The target was a bacterial deaminase.

Target sequence: MTKKDKTYFNAARAVSEMSDFEKHHIGCVVVYGHRIISSGCNIMKTHPLQKELNKERFDGDTNHFLHAETSALLPLINRKDINWKDVQVYIYREWKDGTKAISKPCPGCRKLIKSLGIKKINYTTDNGYIQETFD

Starting nanobody, numbered sequentially along the chain: QVQLVESGGGLVQPGGRLRLSCAASGFTLSDRAVQWYRQSPGTERELVAAIIMVADFGDYGDSVKGRFTISRDNAKTTVYLEMNSLKPEDTATYYCSARYRGTRYWGRGTQVTVSS

Computed backbone of the complex, before any changes:
């Protein structure tokens, strides 16, 4: 894990503190050109895109609250100046007590990420971090 | 005691500028996200800007993009909101906010009034 990776995970953790969820806080930063270009956290706010993405899930989520990844990517989806294969996503999750938790994107958010052409995602686990590269 | 303290509000003419400051006592801001909110009488509190302190990355509400800049000092102890090209609709009480150990804290607010 590079020094820049550590910086971006620390930024995602700081963003997670903006979440209005009680039990768990998830933050996401979107990196392009060695710079953060967008951020977002899980928000108790419904959105039609999240509802569509949630069709990939098997749980009974009826609220369709924005996930951190969706929150961070929504402002960018119509941008024409992004080479998406050079974009990275960093996702950090913690419980309300501050302990690190798994932030692997759900099937819906993975579909969004792949559909944009993003090839690399970075997320937390209970004991560390994972970097995933898509084919 | 944990608190956030804003300063820098005042009365200014349309087109004017002001700089608000926010500092914490009882905790540090250096590894946090810090937000500015505003509220006019009879309205809901509105997110104005947020900064990711470690990354020096700011983001803005649509109504203030291009006019307001959120920043912090090199020591990451103070957050600023530089407000340029102020309009009457920017009149509000401005609040600094951050979460510490699971609890969201708010400053007392600082009044910004834009009037001819």
């Amino acid at each position: 894990m590079t020094k820049k990776d550590k910086t971006y995970f620390n930024a995602a953790r700081a963003v997670s503190e903006m979440s209005d969820f009680e039990k768990h806080h998830i933050g996401c930063v979107v990196v392009y050109g060695h710079r953060i270009i967008s951020s977002g956290c899980n928000i108790m706010k419904t959105h039609p895109l999240q509802k569509e993405l949630n069709k990939e899930r098997f749980d009974g989520d009826t609220n369709h609250f924005l996930h951190a990844e969706t929150s961070a990517l929504l402002p960018l989806i119509n941008r024409k100046d992004i080479n998406w294969k050079d974009v990275q996503v960093y996702i950090y999750r913690e419980w309300k007590d501050g302990t690190k938790a798994i932030s692997k994107p759900c099937p819906g958010c993975r579909k969004l990420i792949k559909s944009l052409g993003i090839k690399k995602i970075n997320y937390t686990t209970d004991n560390g971090y994972i970097q995933e590269t898509f084919d | 005691q944990v608190q956030l303290v804003e300063s820098g509000g005042g009365l200014v003419q349309p087109g004017g500028r002001l700089r608000l400051s926010c500092a914490a006592s009882g905790f540090t801001l250096s590894d946090r996200a810090v937000q500015w909110y505003r509220q006019s009488p009879g309205t809901e509190r509105e997110l104005v800007a947020a900064i990711i302190m470690v990354a020096d990355f700011g983001d803005y509400g649509d109504s203030v993009k291009g006019r307001f800049t959120i920043s912090r000092d090199n020591a990451k102890t103070t957050v600023y909101l530089e407000m340029n090209s102020l309009k009457p609709e920017d009149t509000a009480t401005y609040y600094c906010s951050a979460r510490y150990r699971g609890t969201r804290y708010w400053g007392r607010g600082t009044q910004v009034t834009v009037s001819s």

All structures and binding effects described here were computed, and none was measured.

## Mutant 1: positions 32 and 57

The first mutant carried R32→S + F57→Y. In the starting binder, R32 of CDR1 formed a salt bridge with target E17, while F57 of CDR2 lay against the target strand at I36, I37 and S38. Predicted affinity fell sharply, and no reliable complex was modelled. Serine could not replace the charge, and tyrosine added a hydroxyl that might have been hard to accommodate, but the two effects could not be separated.

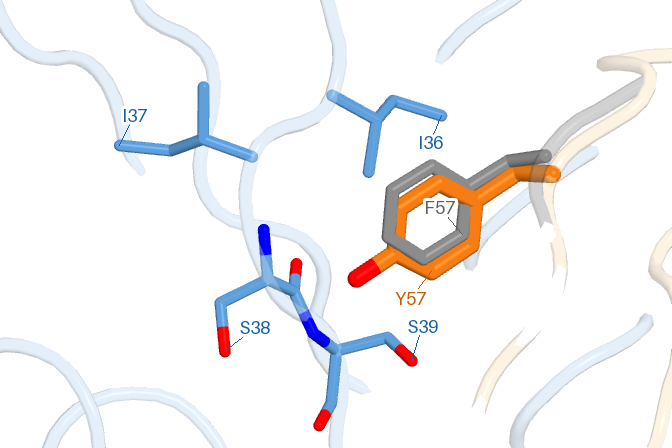
F57→Y beside target I36 to S39, with the old side chain in gray, the new one in orange and target residues in blue. Throughout, dashed lines are the polar contacts of just the one model drawn; a bond that most other predictions lack is treated as absent in the text.

## Mutant 2: positions 31 and 104

D31→L + R104→H replaced two charged binder residues. D31 had a salt bridge and a backbone hydrogen bond with target R13, and R104 of CDR3 donated a hydrogen bond to the backbone of target E17. The pair lowered predicted affinity. Neither new residue kept a lasting contact, although binder R32 gained packing against E17. Lost polar contacts at either position could have been responsible.

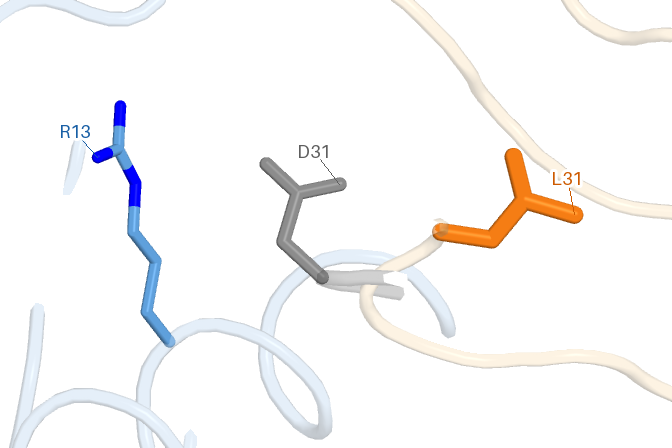
D31→L near target R13.

## Mutant 3: position 104

R104→A removed, on its own, the arginine that reached the backbone of target E17. Predicted affinity fell. Alanine made no stable contact, and binder R99 also lost its hydrogen bond to the backbone of target S19. R104 therefore seemed both to engage the helix carrying E17 and to help keep R99 in place.

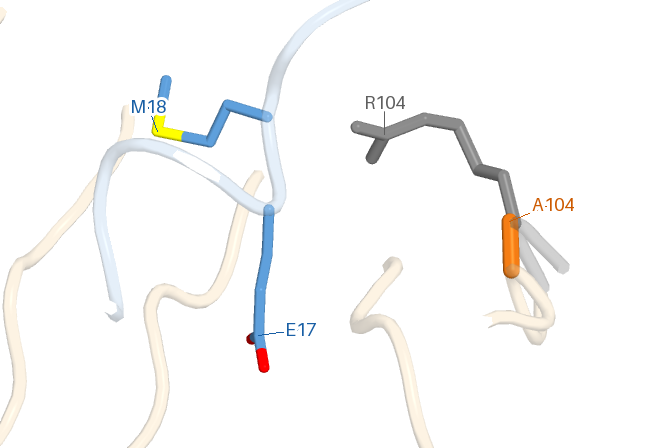
R104→A near target E17 and M18.

## Mutant 4: position 99

Binder R99, in CDR3, rested against target E17 and hydrogen-bonded to the backbone of E17 and S19. With R99→K, predicted affinity was essentially unchanged. Lysine kept the packing but lost the hydrogen bonds, while binder A33 gained a backbone hydrogen bond to E17. That gain, together with the retained length and positive charge, may have offset the loss.

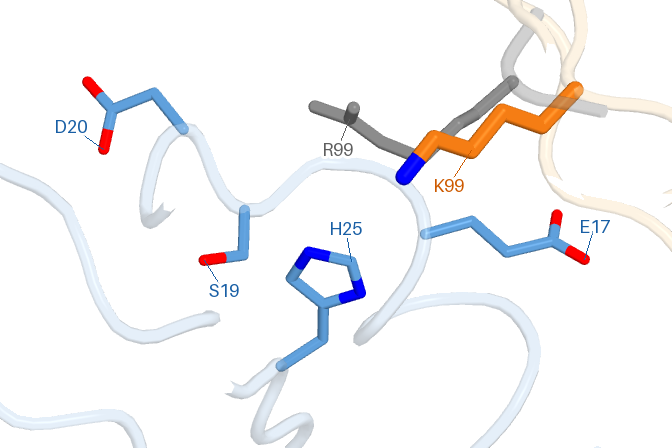
R99→K among target E17, S19, D20 and H25.

## Mutant 5: positions 102 and 104

G102→E + R104→G altered a CDR3 glycine with no persistent target contact and the arginine bonded to the backbone of target E17. The result was a fall in predicted affinity. E102 lay against target K96, but G104 made no steady contact, and binder R99 again lost its bond to target S19. The resemblance to mutant 3 suggested that removing R104 was the main cost.

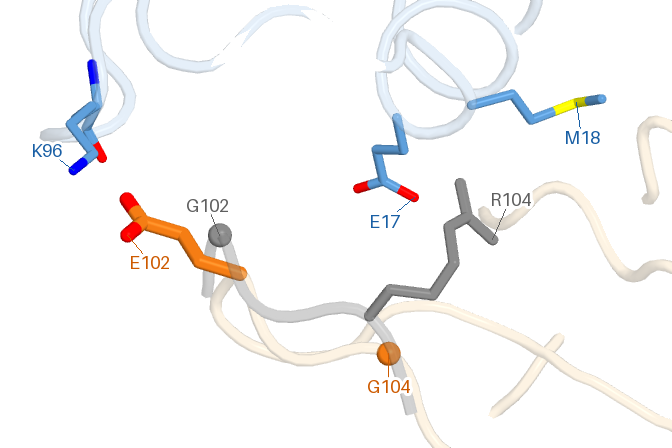
G102→E + R104→G with target E17, M18 and K96.

## Mutant 6: positions 31 and 99

D31→S + R99→L changed the binder's partner for target R13 and the arginine that held the backbone of target E17 and S19. Predicted affinity dropped steeply, leaving no trustworthy binding mode to inspect. Unlike lysine, leucine offered neither a positive charge nor a side-chain hydrogen-bond donor at 99. This was a plausible cause, though the change at 31 may have contributed.

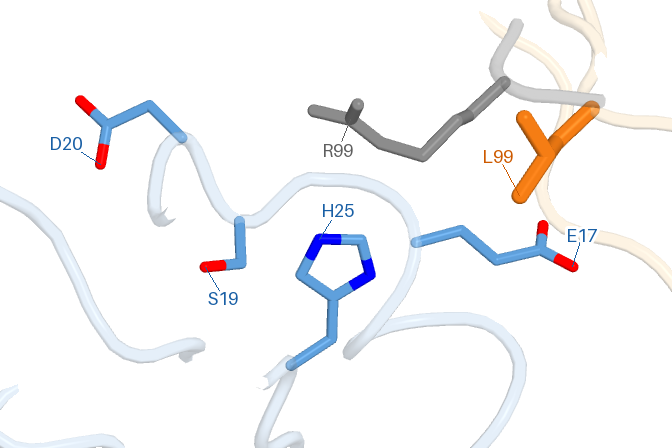
R99→L among target E17, S19, D20 and H25.

## Mutant 7: positions 50 and 57

In CDR2, A50 touched target M18 and F57 covered target I36, I37 and S38. A large fall in predicted affinity followed A50→I + F57→A, and the binder could not be placed with confidence. Alanine would have left much of the strand uncovered, and the branched isoleucine may have fitted poorly beside M18. Neither substitution could be blamed individually.

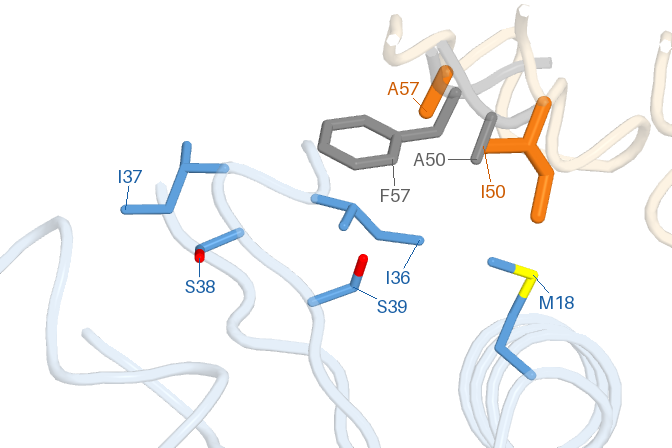
A50→I + F57→A with target M18 and I36 to S39.

## Mutant 8: position 50

A50→E placed an acidic residue where the binder's methyl group had met target M18. This substitution alone was enough for predicted affinity to fall sharply, with no dependable complex. The likely penalty was burial of a carboxylate against a nonpolar methionine, which could not compensate it for the water it lost.

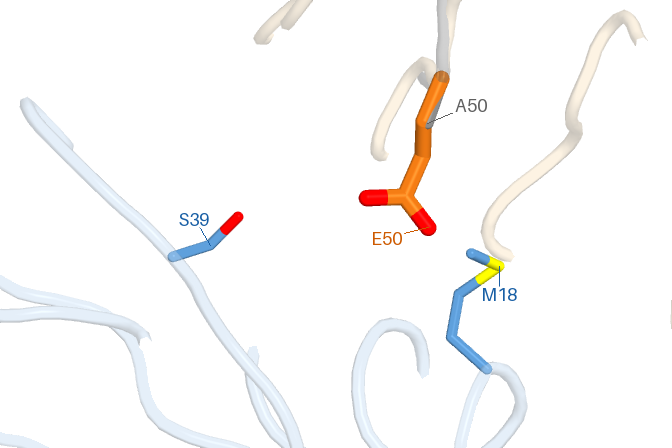
A50→E near target M18 and S39.

## Mutant 9: positions 35 and 104

Q35→W + R104→M replaced a CDR1 glutamine in contact with target M18 and the arginine bonded to the backbone of target E17. Predicted affinity fell heavily, and no convincing arrangement of the two proteins emerged. Earlier mutants lacking R104 had suffered less, so crowding by tryptophan at 35 was a reasonable suspicion, although it was not tested alone.

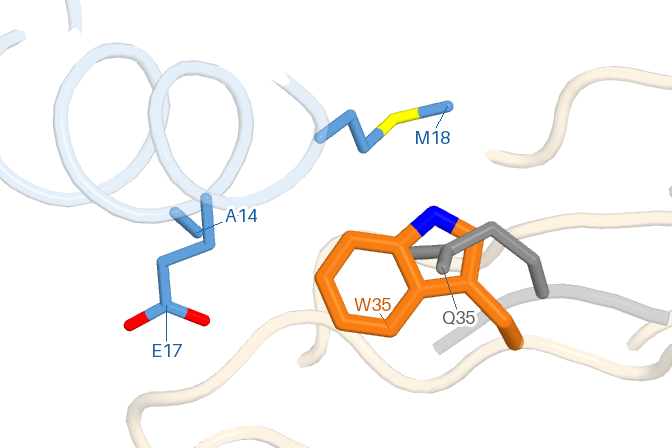
Q35→W near target A14, E17 and M18.

## Mutant 10: position 59

Binder D59, in CDR2, had no sustained contact with the target. On making D59→T, predicted affinity rose, and this mutant replaced the starting sequence as the best design so far. Threonine only grazed target S39, while binder R32 gained packing against target E17. These modest contacts explained little, and removing an unpaired negative charge at the edge of the interface may have mattered more.

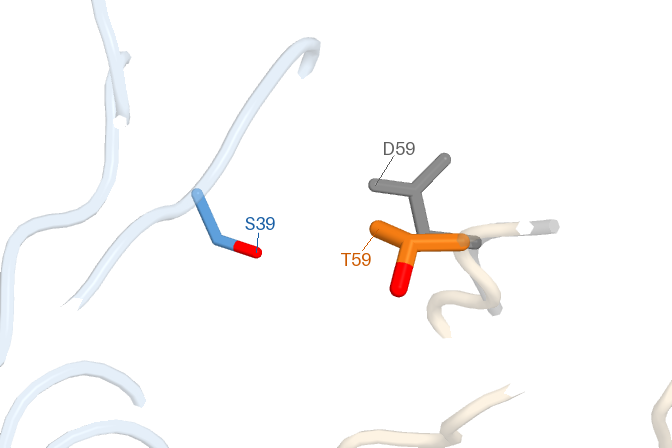
D59→T beside target S39.

## Mutant 11: position 31

D31→E lengthened the acidic side chain in the design carrying T59, where D31 retained a backbone hydrogen bond to target R13 but no longer the salt bridge. Predicted affinity held level, and the substitution was not kept. Glutamate made the same backbone bond, as might be expected for a contact that did not rely on the length of the binder's side chain.

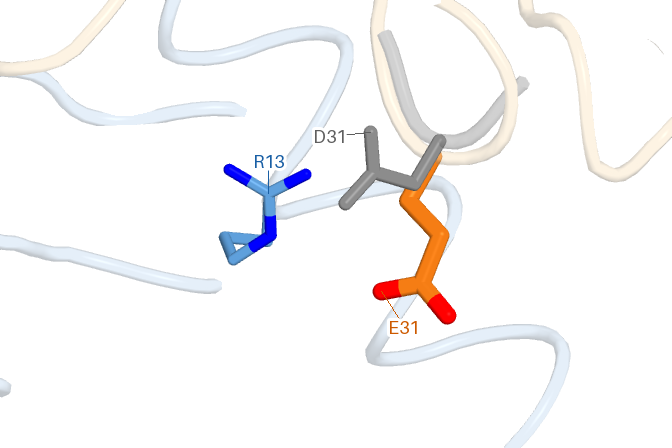
D31→E near target R13.

## Mutant 12: positions 31 and 57

D31→E + F57→L preserved the charge of the residue bonded to target R13 and removed the ring lying on target I36, I37 and S38. Predicted affinity scarcely moved, so mutant 10 remained the best design so far. E31 kept the backbone bond, while L57 only brushed target I36 and S39. Binder I52 traded its contact with target A11 for A14 and M18, and binder A50 lost M18. This repacking may have compensated for looser contact with the strand.

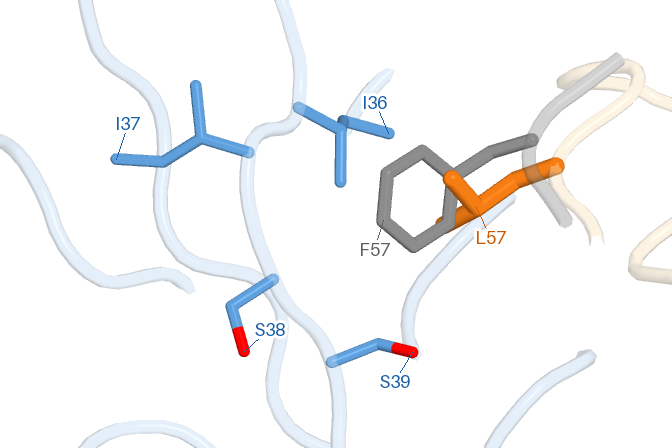
F57→L beside target I36 to S39.

## Mutant 13: position 50

A50→W exchanged the small binder residue touching target M18 for a large aromatic one. Predicted affinity rose, and W50 was carried forward alongside T59. Tryptophan remained against M18, although binder R32 lost its packing on target E17. A flat indole can offer methionine a broad, polarizable surface, which probably accounted for the gain. The earlier results with glutamate and isoleucine were thus more likely due to charge, shape or the accompanying substitution than to size alone.

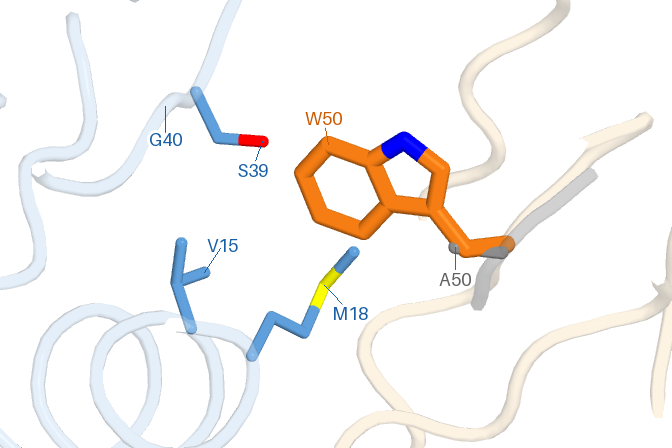
A50→W among target V15, M18, S39 and G40.

## Mutant 14: positions 32 and 57

R32→K + F57→H changed the binder's salt-bridge partner for target E17 and the ring over target I36, I37 and S38. Together they raised predicted affinity, and both entered the best design so far. K32 preserved the salt bridge. H57 stayed against I36 and I37 and added a hydrogen bond to the backbone of I36. A compact polar ring appeared to suit a strand offering both hydrophobic side chains and accessible backbone, but lysine may have shared the credit.

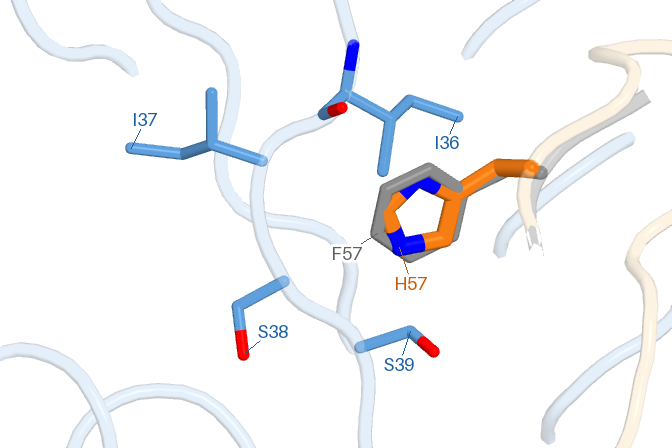
F57→H beside target I36 to S39.

## Mutant 15: positions 31 and 59

By this stage, binder D31 made only marginal contact with target A14, as did binder T59 with target S39. With D31→G + T59→Q, predicted affinity rose, and both substitutions were retained. G31 remained peripheral, whereas Q59 hydrogen-bonded to target S38 and S39, including the backbone of S39. Glutamine's longer reach and neutral amide, able to donate and accept hydrogen bonds, offered the likelier explanation, although its effect was not isolated.

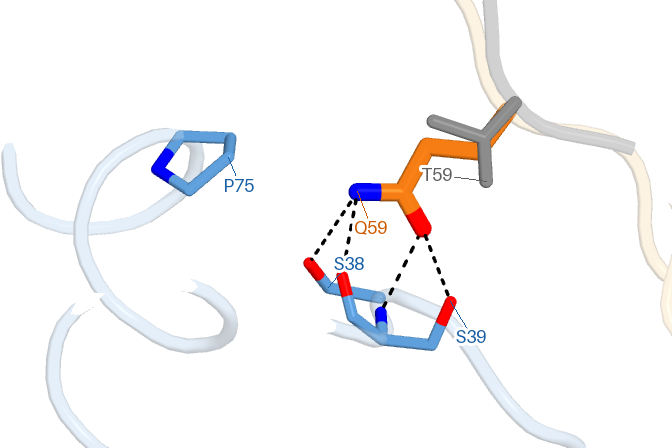
T59→Q near target S38, S39 and P75.

## Mutant 16: position 57

H57→D replaced the binder ring that lay on target I36 and I37 and bonded to the backbone of I36. Predicted affinity fell markedly, and histidine was kept. Aspartate formed a salt bridge with target R35 but gave up the earlier contacts. The new ion pair apparently could not repay the lost packing and hydrogen bond, or the cost of placing a charge beside the isoleucines.

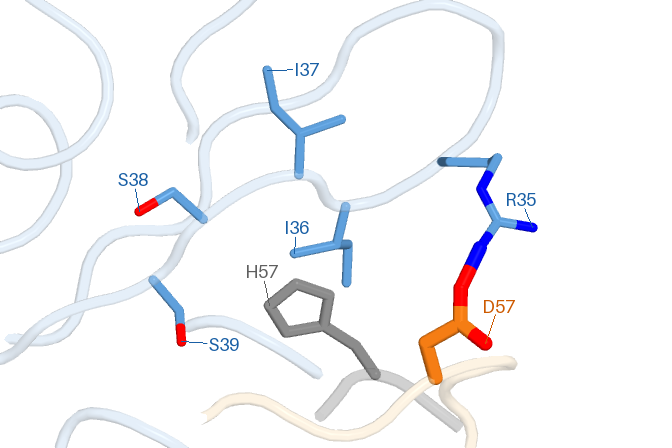
H57→D beside target R35 to S39.

## Mutant 17: position 55

A55→P changed a CDR2 residue that only skimmed target I36. There was no appreciable change in predicted affinity, and proline was not adopted. It nestled against target T7, Y8 and I36, and binder H57 gained contact with target S38. However, binder K32 lost its salt bridge to target E17, and binder V54 lost contact with target A11, so gains and losses seemed to cancel.

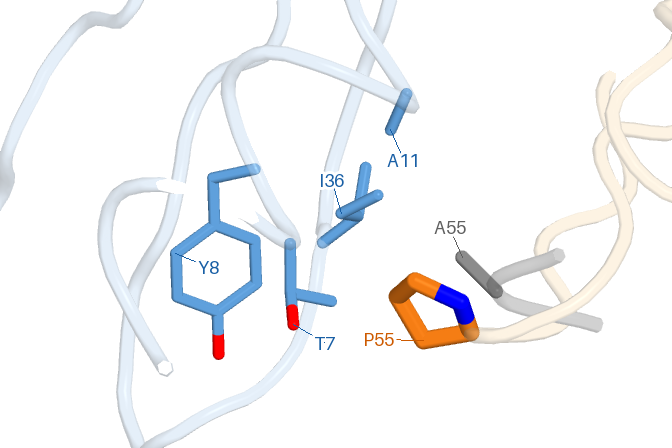
A55→P among target T7, Y8, A11 and I36.

## The final design and the target's preferences

Mutant 15 was the best design overall, differing from the start by D31→G + R32→K + A50→W + F57→H + D59→Q. Its predicted affinity was far higher, and its interface was modelled with confidence.

Final sequence: QVQLVESGGGLVQPGGRLRLSCAASGFTLSGKAVQWYRQSPGTERELVAWIIMVADHGQYGDSVKGRFTISRDNAKTTVYLEMNSLKPEDTATYYCSARYRGTRYWGRGTQVTVSS

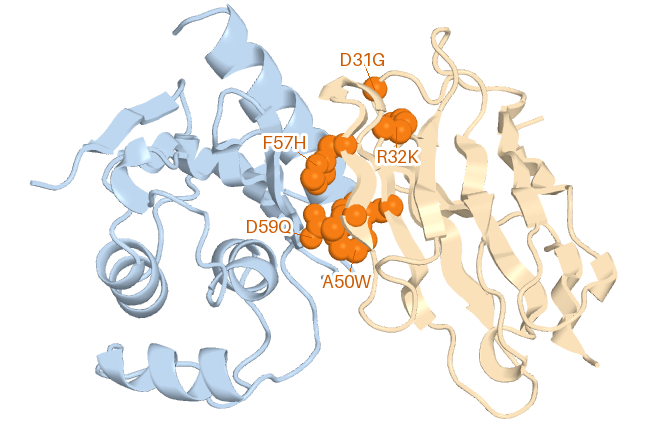
The final complex, with the target in pale blue, the binder in pale orange and side chains that differ from the start as orange spheres.

The predictions favored largely nonpolar cover for the target's helical surface at A11, A14, V15 and M18, supplied by binder A33, Q35, W50, I52 and V54. Tryptophan was preferred at 50, where in the final model it also hydrogen-bonded to target S39. Around target E17 and S19, they favored long, positively charged binder side chains: lysine or arginine at 32 for the salt bridge, arginine or lysine at 99, and arginine at 104 to reach the target backbone.

Along the target strand from I36 to S39, the predictions favored binder residues able to form hydrogen bonds without a negative charge. Histidine at 57 combined such bonding with packing, and glutamine at 59 reached the serines. Binder position 31 needed no side chain in the final design, and proline at 55 brought no net benefit. The changes to avoid were acidic residues at binder positions 50 and 57 and removal of R104. With less certainty, because they were tested only in pairs, the predictions also disfavored loss of the positive charge at 32 or 99 and a bulky residue at 35.